# Reading an antibody interface on a small haloarchaeal zinc finger protein

The surface this antibody covers is mostly loop, with some neighboring strand and the target's C-terminus. It offers aromatic side chains, exposed backbone and scattered charges. The target is the small CPxCG-related zinc finger protein from Halobacteria, and the binder is an antibody Fv.

Target sequence: MRSAPAPTDPDPVAEVACPECDAPVAVSVPDREAEPTVRPYVAAFGDHSVARCSAGHEFWVYYC

Starting Fv: VH: EVQLVQSGAEVKKPGASVKVSCKASGYTSTNFSIHWVRQAPGQGLEWIGFIKIKSGGTTYRRKFQGRVTMTADTSTSTVYMELSSLRSEDTAVYYCARNSDDDEEKTYWGQGTLVTVSS VL: DVQVTQSPSSLSASVGDRVTITCRSSQSLLLSNGVNALSWYLHKPGKAPQLLIYEASRRVSGVPDRFSGSGSGTDFTLTISSLQPEDFATYYCQQSLKSPVTFGQGTKVEIK

This is the structural model for those sequences.
């Protein structure tokens, strides 16, 4: 039985543009080659996560 | 503009399988998911699951886990939903759907495919 | 799972009537940023569902302004201020807070 493992590598990160102001925002993705899309609204379908740009705009990230 | 065109109506016996196709066109990127929703006669809308076009990754509603398989053929821009071990309660209109591109707040739906399961 | 339940299941109305449909969610649909993950659809036999309202109160572009949505948290309302002949249909609410996506059982609006 192992003791607690060493810290695992953080999730891969991708850069998206805030849909309101184009500011770059780093978001976690399931793998390095994921191509997330963003929306300023909650879409009808798809799991999402919330992100915020430096100007305070909130938006939704989808992992198509 | 985005269009989703589905295959034609099917009549099946209980225990059989059905495979419904959904051909997508009018988009500039394969970075989207196709969701499947059905409506049985006299019933409301029921979400089945989705497939990511690019990766082929799928998520199915627990109720359908083990009976549904979704696949994508990117060369023809076509998604398939196969439902096996059909029962009479699987009689429904099956729709494919997707969100709009990220600038627009609407959804695109196929025309629907009636699947009838009868003895 | 998040359940959404509509009331009434059906109603009869005349052209020009004001129609109100309610949707109740088993869990709050209010996101941390103050937005509600609730949509309204119009559905006619032989046609695909049509999205009318998203985020509880935002009208899809091109949807007539006689359609309005309101509410927050667990209680939501779709209002049609003056019913038109093309509005006789079944209306569904849908939550998009989390999977599985779920729809209300529908409200059929019939001509009186």
């Amino acid at each position: 039985m192992r003791s607690a493992p060493a810290p695992t590598d953080p999730d891969p990160v991708a850069e998206v543009a805030c849909p309101e102001c184009d500011a770059p925002v780093a978001v976690s993705v399931p793998d390095r080659e994921a191509e997330p899309t963003v929306r300023p609204y909650v879409a009808a379908f798809g799991d999402h996560s919330v992100a915020r740009c430096s100007a305070g705009h909130e938006f939704w990230v989808y992992y198509c | 503009e985005v269009q989703l065109v589905q295959s034609g109506a099917e009549v099946k016996k209980p225990g059989a399988s059905v495979k419904v196709s959904c051909k997508a066109s009018g988009y500039t990127s394969t970075n989207f998911s196709i969701h499947w929703v059905r409506q049985a006669p006299g019933q409301g809308l029921e979400w089945i699951g989705f497939i990511k076009i690019k990766s082929g990754g799928t998520t199915y509603r627990r109720k359908f886990q083990g009976r549904v398989t979704m696949t994508a053929d990117t060369s023809t821009s076509t998604v398939y939903m196969e439902l096996s071990s059909l029962r009479s309660e699987d009689t429904a209109v099956y729709y494919c759907a997707r969100n709009s591109d990220d600038d627009e707040e609407k959804t695109y739906w196929g025309q629907g495919t009636l699947v009838t399961v009868s003895s | 799972d998040v359940q959404v339940t509509q009331s009434p299941s059906s109603l009869s109305a005349s052209v020009g009537d004001r129609v109100t449909i309610t949707c109740r969610s088993s869990q709050s649909l209010l996101l941390s940023n103050g937005v509600n993950a609730l949509s309204w659809y119009l559905h006619k036999p032989g046609k695909a569902p049509q999205l009318l309202i998203y985020e509880a109160s935002r009208r899809v572009s091109g949807v007539p302004d006689r359609f309005s949505g309101s509410g927050s948290g667990t209680d939501f309302t779709l209002t049609i201020s003056s019913l038109q002949p093309e509005d006789f249909a079944t209306y569904y609410c849908q939550q998009s807070l989390k999977s599985p996506v779920t729809f209300g059982q529908g409200t059929k609006v019939e001509i009186k």

All structures and outcomes here are model predictions, and none comes from an experiment.

Numbering runs sequentially along each chain, without an antibody numbering scheme. Binder residues are marked heavy or light, and unmarked residues belong to the target. Each mutant is built on and compared with the reference, the best design so far, which is initially the starting Fv.

## 1. What do heavy E105F and light V35F do together?

Heavy E105 rests against target Y41, and light V35 against W60. The pair is predicted to be tolerated, ranking about level, so the reference stays.

Heavy F105 still meets Y41, while light F35 has no lasting contact. Light S32 gains a hydrogen bond to E58, and heavy S33 loses its bond to the C64 backbone. Gains and losses may simply cancel.

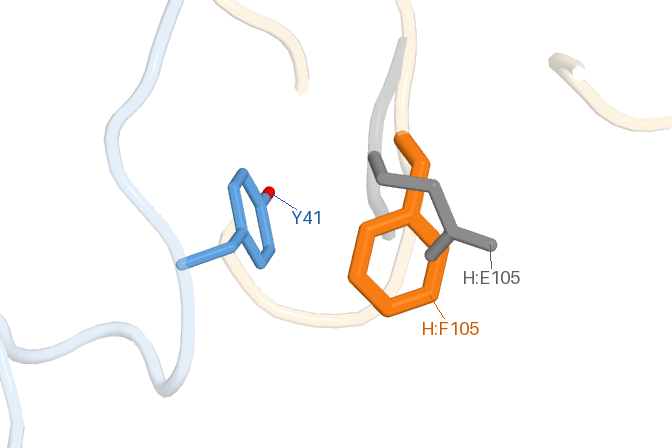
Heavy E105F beside target Y41, with the old side chain gray, the new one orange and the target blue. Dashes in these pictures mark polar contacts in a single prediction; the discussion ignores those that don't recur across predictions.

## 2. How do heavy N31L, D103R and E105L fare?

Heavy N31 touches E35 and hydrogen-bonds to its backbone, heavy D103 has no steady partner, and heavy E105 lies against Y41. Predicted affinity increases, and this mutant becomes the reference.

Heavy L31 contacts E35 and T37. Heavy R103 forms a salt bridge with E20 and a hydrogen bond to the P19 backbone, while heavy L105 covers Y41, A43 and A44. Heavy N99 gains a bond to the A44 backbone, and heavy S33 loses its bond to C64. Charge pairing and broader nonpolar contact plausibly both help, though their shares cannot be separated.

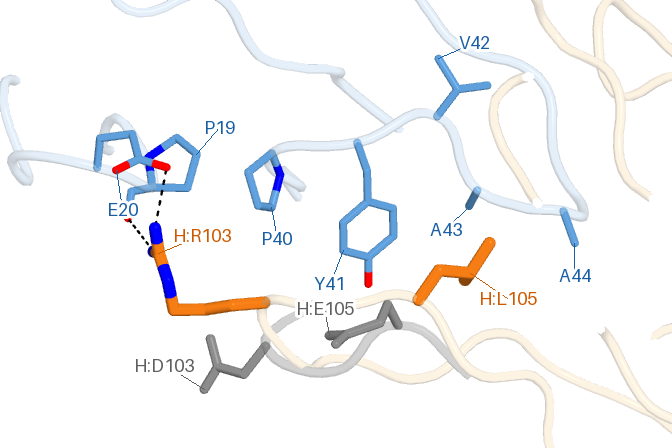
Heavy E105L and D103R with target P19, E20 and P40 through A44.

## 3. What follows from light S32K?

Light S32 only grazes V50. The calculation strongly disfavors lysine here, so serine stays.

Light K32 finds no stable partner, and heavy L31 loses contact with T37. A long, charged side chain may fit this edge poorly, but the contacts hardly explain so large an effect.

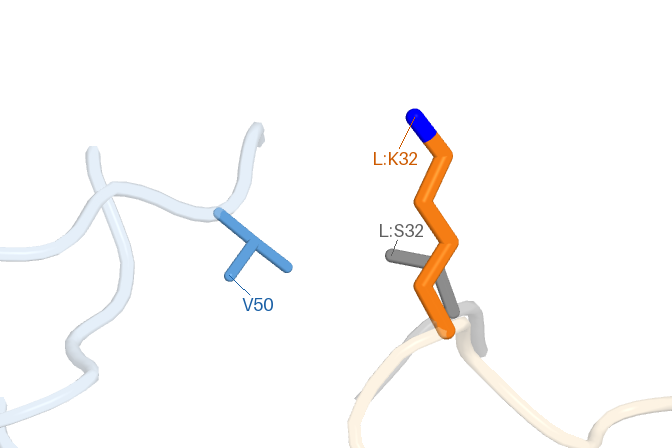
Light S32K near target V50.

## 4. How does heavy N99F compare?

Heavy N99, in CDR-H3, sits against A43 and F45 and hydrogen-bonds to the backbone of A44 and F45. The substitution is predicted to be severely damaging and is dropped.

The model cannot place this mutant reliably. Phenylalanine lacks the amide's hydrogen-bonding groups and probably crowds the target loop.

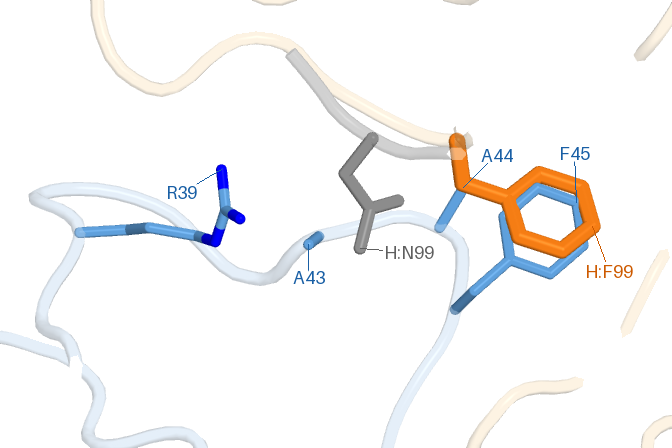
Heavy N99F overlaid on the reference pose, with target R39, A43, A44 and F45.

## 5. What happens with heavy S33Y and light V35L?

Heavy S33 brushes the terminal C64, and light V35 leans on W60. Predicted affinity decreases sharply, leaving the reference in place.

No dependable binding geometry emerges. Both side chains grow, so crowding is possible, but neither can be blamed individually.

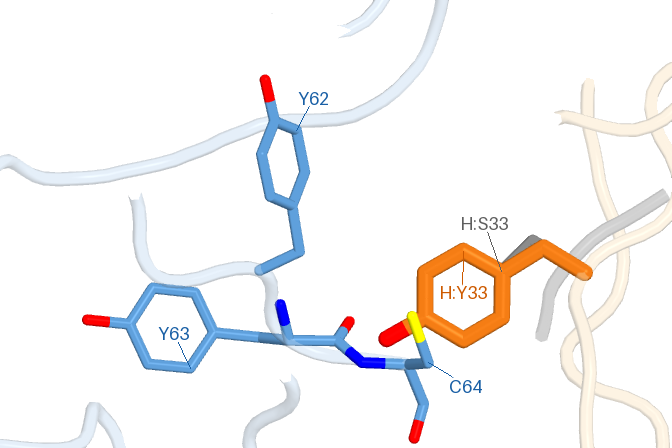
Heavy S33Y overlaid on the reference pose, with target Y62, Y63 and C64.

## 6. What is the effect of heavy H35L?

Heavy H35 lines the pocket around target F45. Leucine is heavily disfavored by the calculation and is not kept.

The arrangement of the complex becomes uncertain. Although leucine is a common partner for phenylalanine, this pocket may depend on histidine's flat shape or polarity.

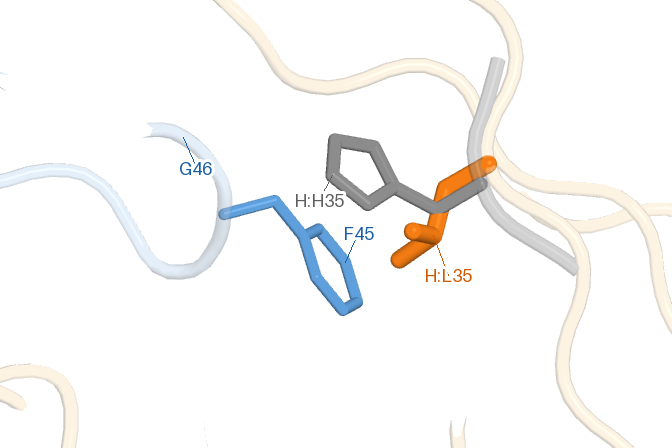
Heavy H35L overlaid on the reference pose, with target F45 and G46.

## 7. Where do heavy D101T and R103E lead?

Heavy D101 forms a salt bridge with R39, while heavy R103 pairs with E20 and bonds to the P19 backbone. This mutant is predicted to be highly damaging, and the reference stands.

Its docking is unresolved. A likely cause is lost charge complementarity: threonine cannot balance R39, and glutamate would face the like-charged E20.

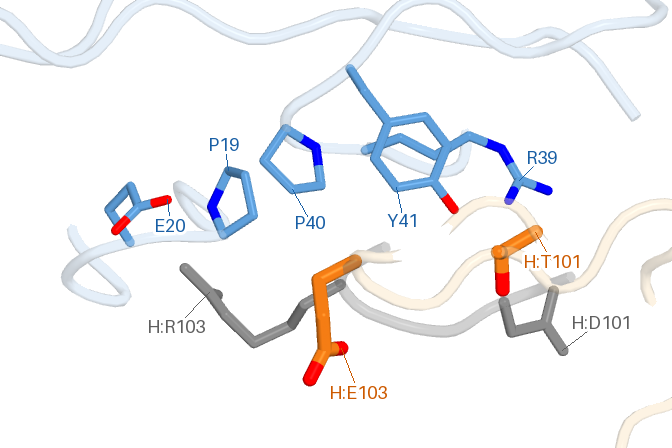
Heavy D101T and R103E overlaid on the reference pose, with target P19, E20 and R39 through Y41.

## 8. What comes of heavy L31Q and light E55K?

Heavy L31 contacts E35 and T37. Light E55 lies against Y41 and hydrogen-bonds to the V42 backbone. Predicted affinity decreases steeply, so both substitutions are discarded.

The model settles on no trustworthy complex. Lysine cannot accept a hydrogen bond as glutamate does, and glutamine is more polar than leucine, so either could contribute.

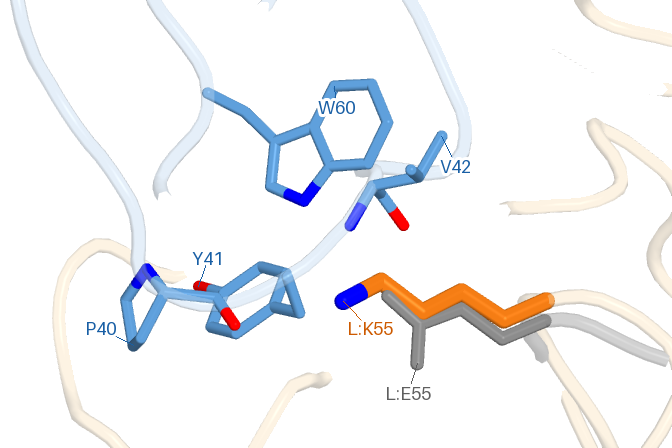
Light E55K overlaid on the reference pose, with target P40, Y41, V42 and W60.

## 9. How does the interface respond to heavy K52E?

Heavy K52, in CDR-H2, hydrogen-bonds to the Y63 backbone and rests on C64. The charge reversal is strongly disfavored by the calculation, and lysine remains.

The mutant has no reliable placement. Glutamate cannot donate to a backbone carbonyl, and the target's terminal carboxylate may repel it.

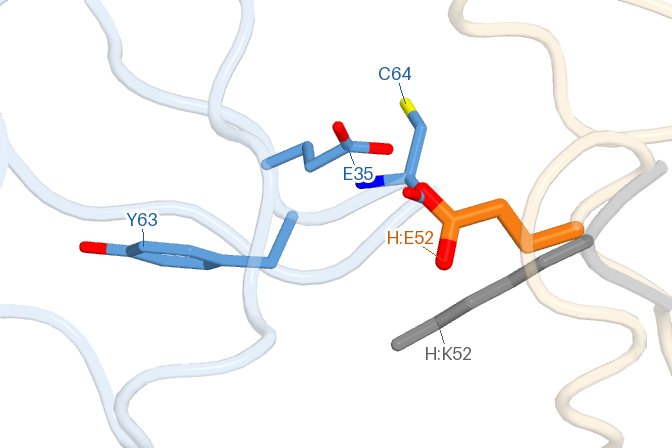
Heavy K52E overlaid on the reference pose, with target E35, Y63 and C64.

## 10. What changes with heavy H35S and L105V?

Heavy H35 touches F45, and heavy L105 spans Y41, A43 and A44. Predicted affinity decreases, and the reference is unchanged.

Heavy S35 still meets F45, but heavy V105 reaches only Y41. Heavy L31, W47 and F50 pick up contacts with C64, F45 and G46, respectively. However, the heavy R103 salt bridge disappears, as do the hydrogen bonds from heavy K52 to Y63 and from the light S99 backbone to D47. The smaller side chains may let the interface shift at the expense of polar contacts.

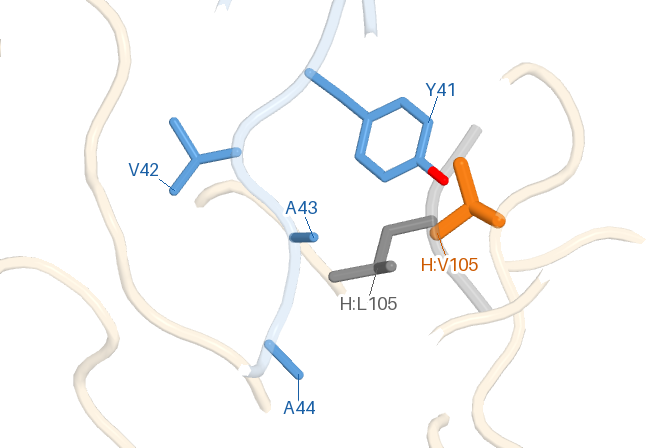
Heavy L105V with target Y41, V42, A43 and A44.

## 11. How do heavy S33I, heavy N99L and light R58M combine?

Heavy S33 and light R58 make only glancing contact with C64 and Y41, respectively, while heavy N99 holds the A43 to F45 stretch. The combination is predicted to be very damaging and is set aside.

The Fv docks differently. Heavy I33 bonds backbone to backbone with C64, heavy L99 touches A44, F45 and Y62, and light M58 has no steady contact. Losing the asparagine's hydrogen bonds may be what moves the binder.

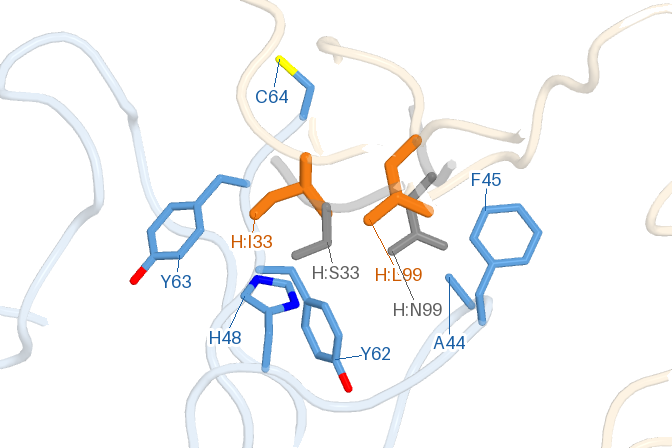
Heavy N99L and S33I, with the reference binder overlaid on the new pose, near target A44, F45, H48 and Y62 through C64.

## 12. What about heavy F32L with light L31F and V35Y?

Heavy F32 skims C64, and light L31 and V35 both sit against W60. The calculation disfavors this set by a wide margin, so none is carried forward.

No clear binding mode is predicted. The added rings might crowd W60, or removing the heavy-chain ring might unsettle CDR-H1.

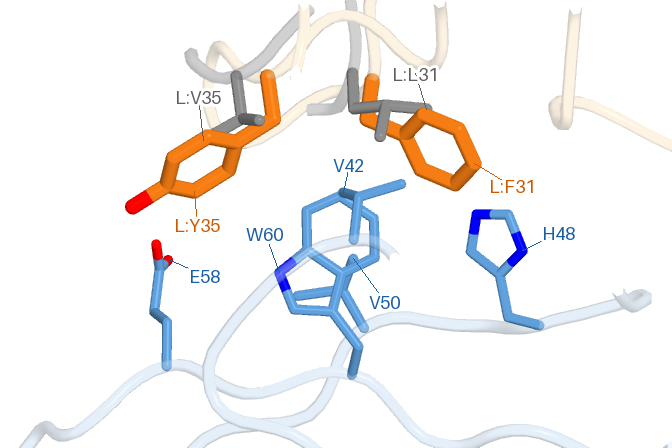
Light L31F and V35Y with target V42, H48, V50, E58 and W60.

## 13. How do heavy K54N and D102W rank?

Heavy K54 lies along E35 and forms a salt bridge with it, and the backbone of heavy D102 hydrogen-bonds to Y41. Predicted affinity decreases greatly, and the reference holds.

The model is unsure where this Fv sits. Asparagine gives up the charge pair, and tryptophan's bulk could distort CDR-H3, even at a position that bonds through its backbone.

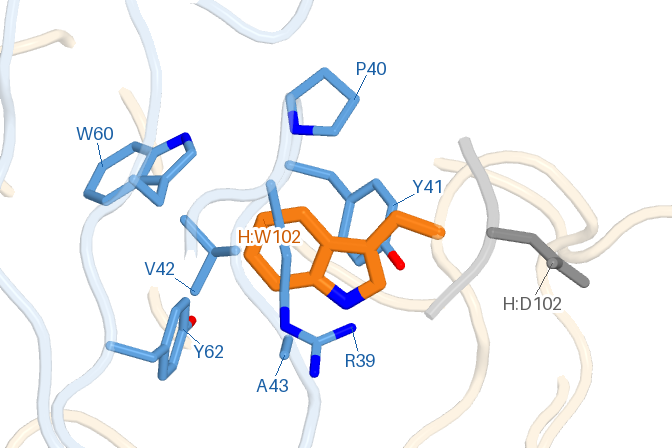
Heavy D102W overlaid on the reference pose, with target R39 through A43, W60 and Y62.

## 14. What does light G34N do?

Light G34, in CDR-L1, has no persistent contact with the target. The substitution is predicted to be advantageous and joins the reference.

Light N34 makes no steady contact either, so direct interactions do not explain the gain. Replacing flexible glycine might steady the loop that faces W60.

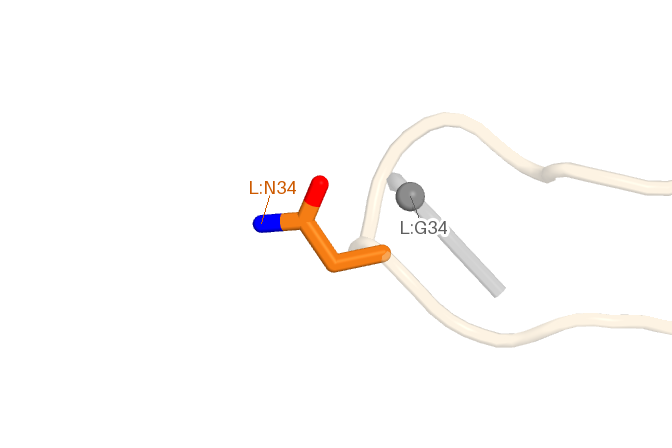
Light G34N, with no target residue close enough to be drawn.

## 15. What results from heavy K54R and N99K?

Heavy K54 pairs with E35, and heavy N99 bonds to the backbone of A44 and F45. The mutant is strongly disfavored by the calculation and goes no further.

Its position on the target is uncertain. Arginine preserves the positive charge, so suspicion falls more on placing lysine beside F45, although the pair does not isolate it.

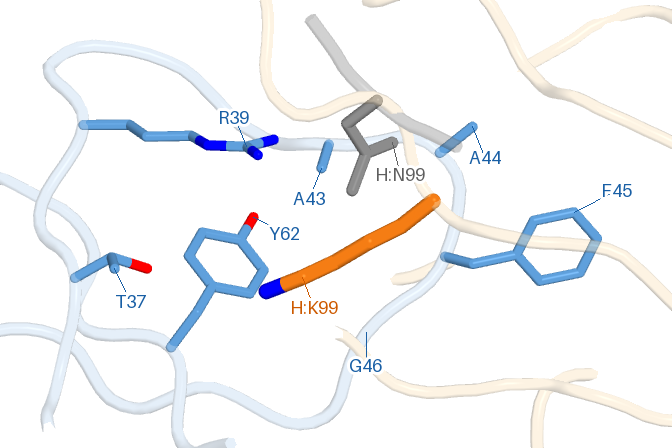
Heavy N99K with target T37, R39, A43 through G46 and Y62.

## 16. How do heavy I53F and light L31V fare?

Heavy I53 has no regular target partner, while light L31 touches V42 and W60 in the current reference. Predicted affinity increases, and both substitutions enter the reference.

Heavy F53 also lacks steady contact, and light V31 keeps only W60. Heavy K54 no longer nestles against E35, though their salt bridge persists, and light N33 loses contact with E58. These changes do not account for the gain, which may arise within the binder's loops.

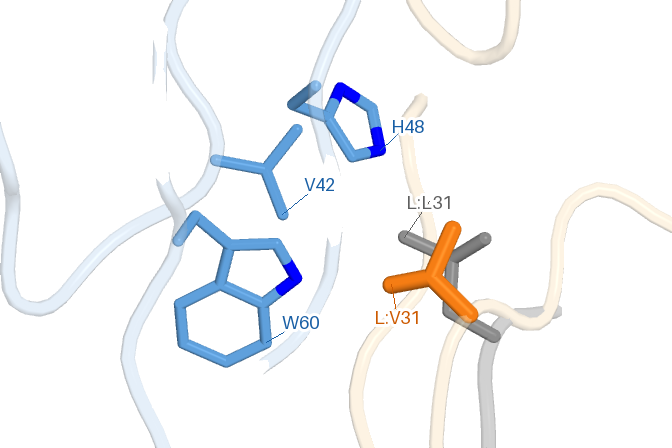
Light L31V with target V42, H48 and W60.

## The best design and what this target wants

The best design overall is mutant 16. It carries heavy N31L, I53F, D103R and E105L with light L31V and G34N, ranks far above the start, and has a confidently predicted interface.

Final Fv: VH: EVQLVQSGAEVKKPGASVKVSCKASGYTSTLFSIHWVRQAPGQGLEWIGFIKFKSGGTTYRRKFQGRVTMTADTSTSTVYMELSSLRSEDTAVYYCARNSDDRELKTYWGQGTLVTVSS VL: DVQVTQSPSSLSASVGDRVTITCRSSQSLLVSNNVNALSWYLHKPGKAPQLLIYEASRRVSGVPDRFSGSGSGTDFTLTISSLQPEDFATYYCQQSLKSPVTFGQGTKVEIK

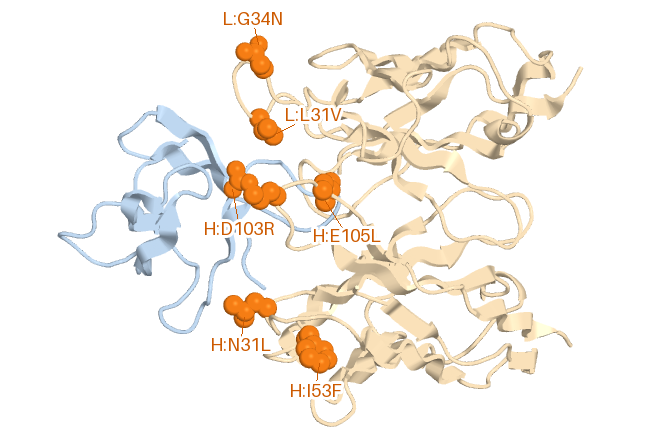
The whole final complex, with the target pale blue, the binder pale orange and side chains that differ from the start as orange spheres.

The predictions favor a binder built around the target loop from Y41 to F45. Heavy H35, A97, T107 and W109 and light V101 surround F45, while heavy L105 and light Y54 lie against Y41. The loop's exposed backbone calls for polar partners, supplied by heavy N99 and light E55, Q94 and S96.

Around that core, the calculation favors complementary charges: heavy R103 for E20, heavy K54 for E35 and heavy D101 for R39, with heavy K52 near the C-terminus. Aliphatic side chains suit the flanks, with heavy L31 against E35 and T37 and light V31 and V35 against W60. The small, polar light S32 and S99 bond to E58 and D47.

The predictions argue against replacing heavy N99, since every mutant that does so ranks far lower, and against leucine at heavy 35, glutamate at heavy 52 or lysine at light 32. No mutant that adds an aromatic ring at a contact position ranks higher. Loop positions without steady contact still deserve attention, as light G34N is favored on its own.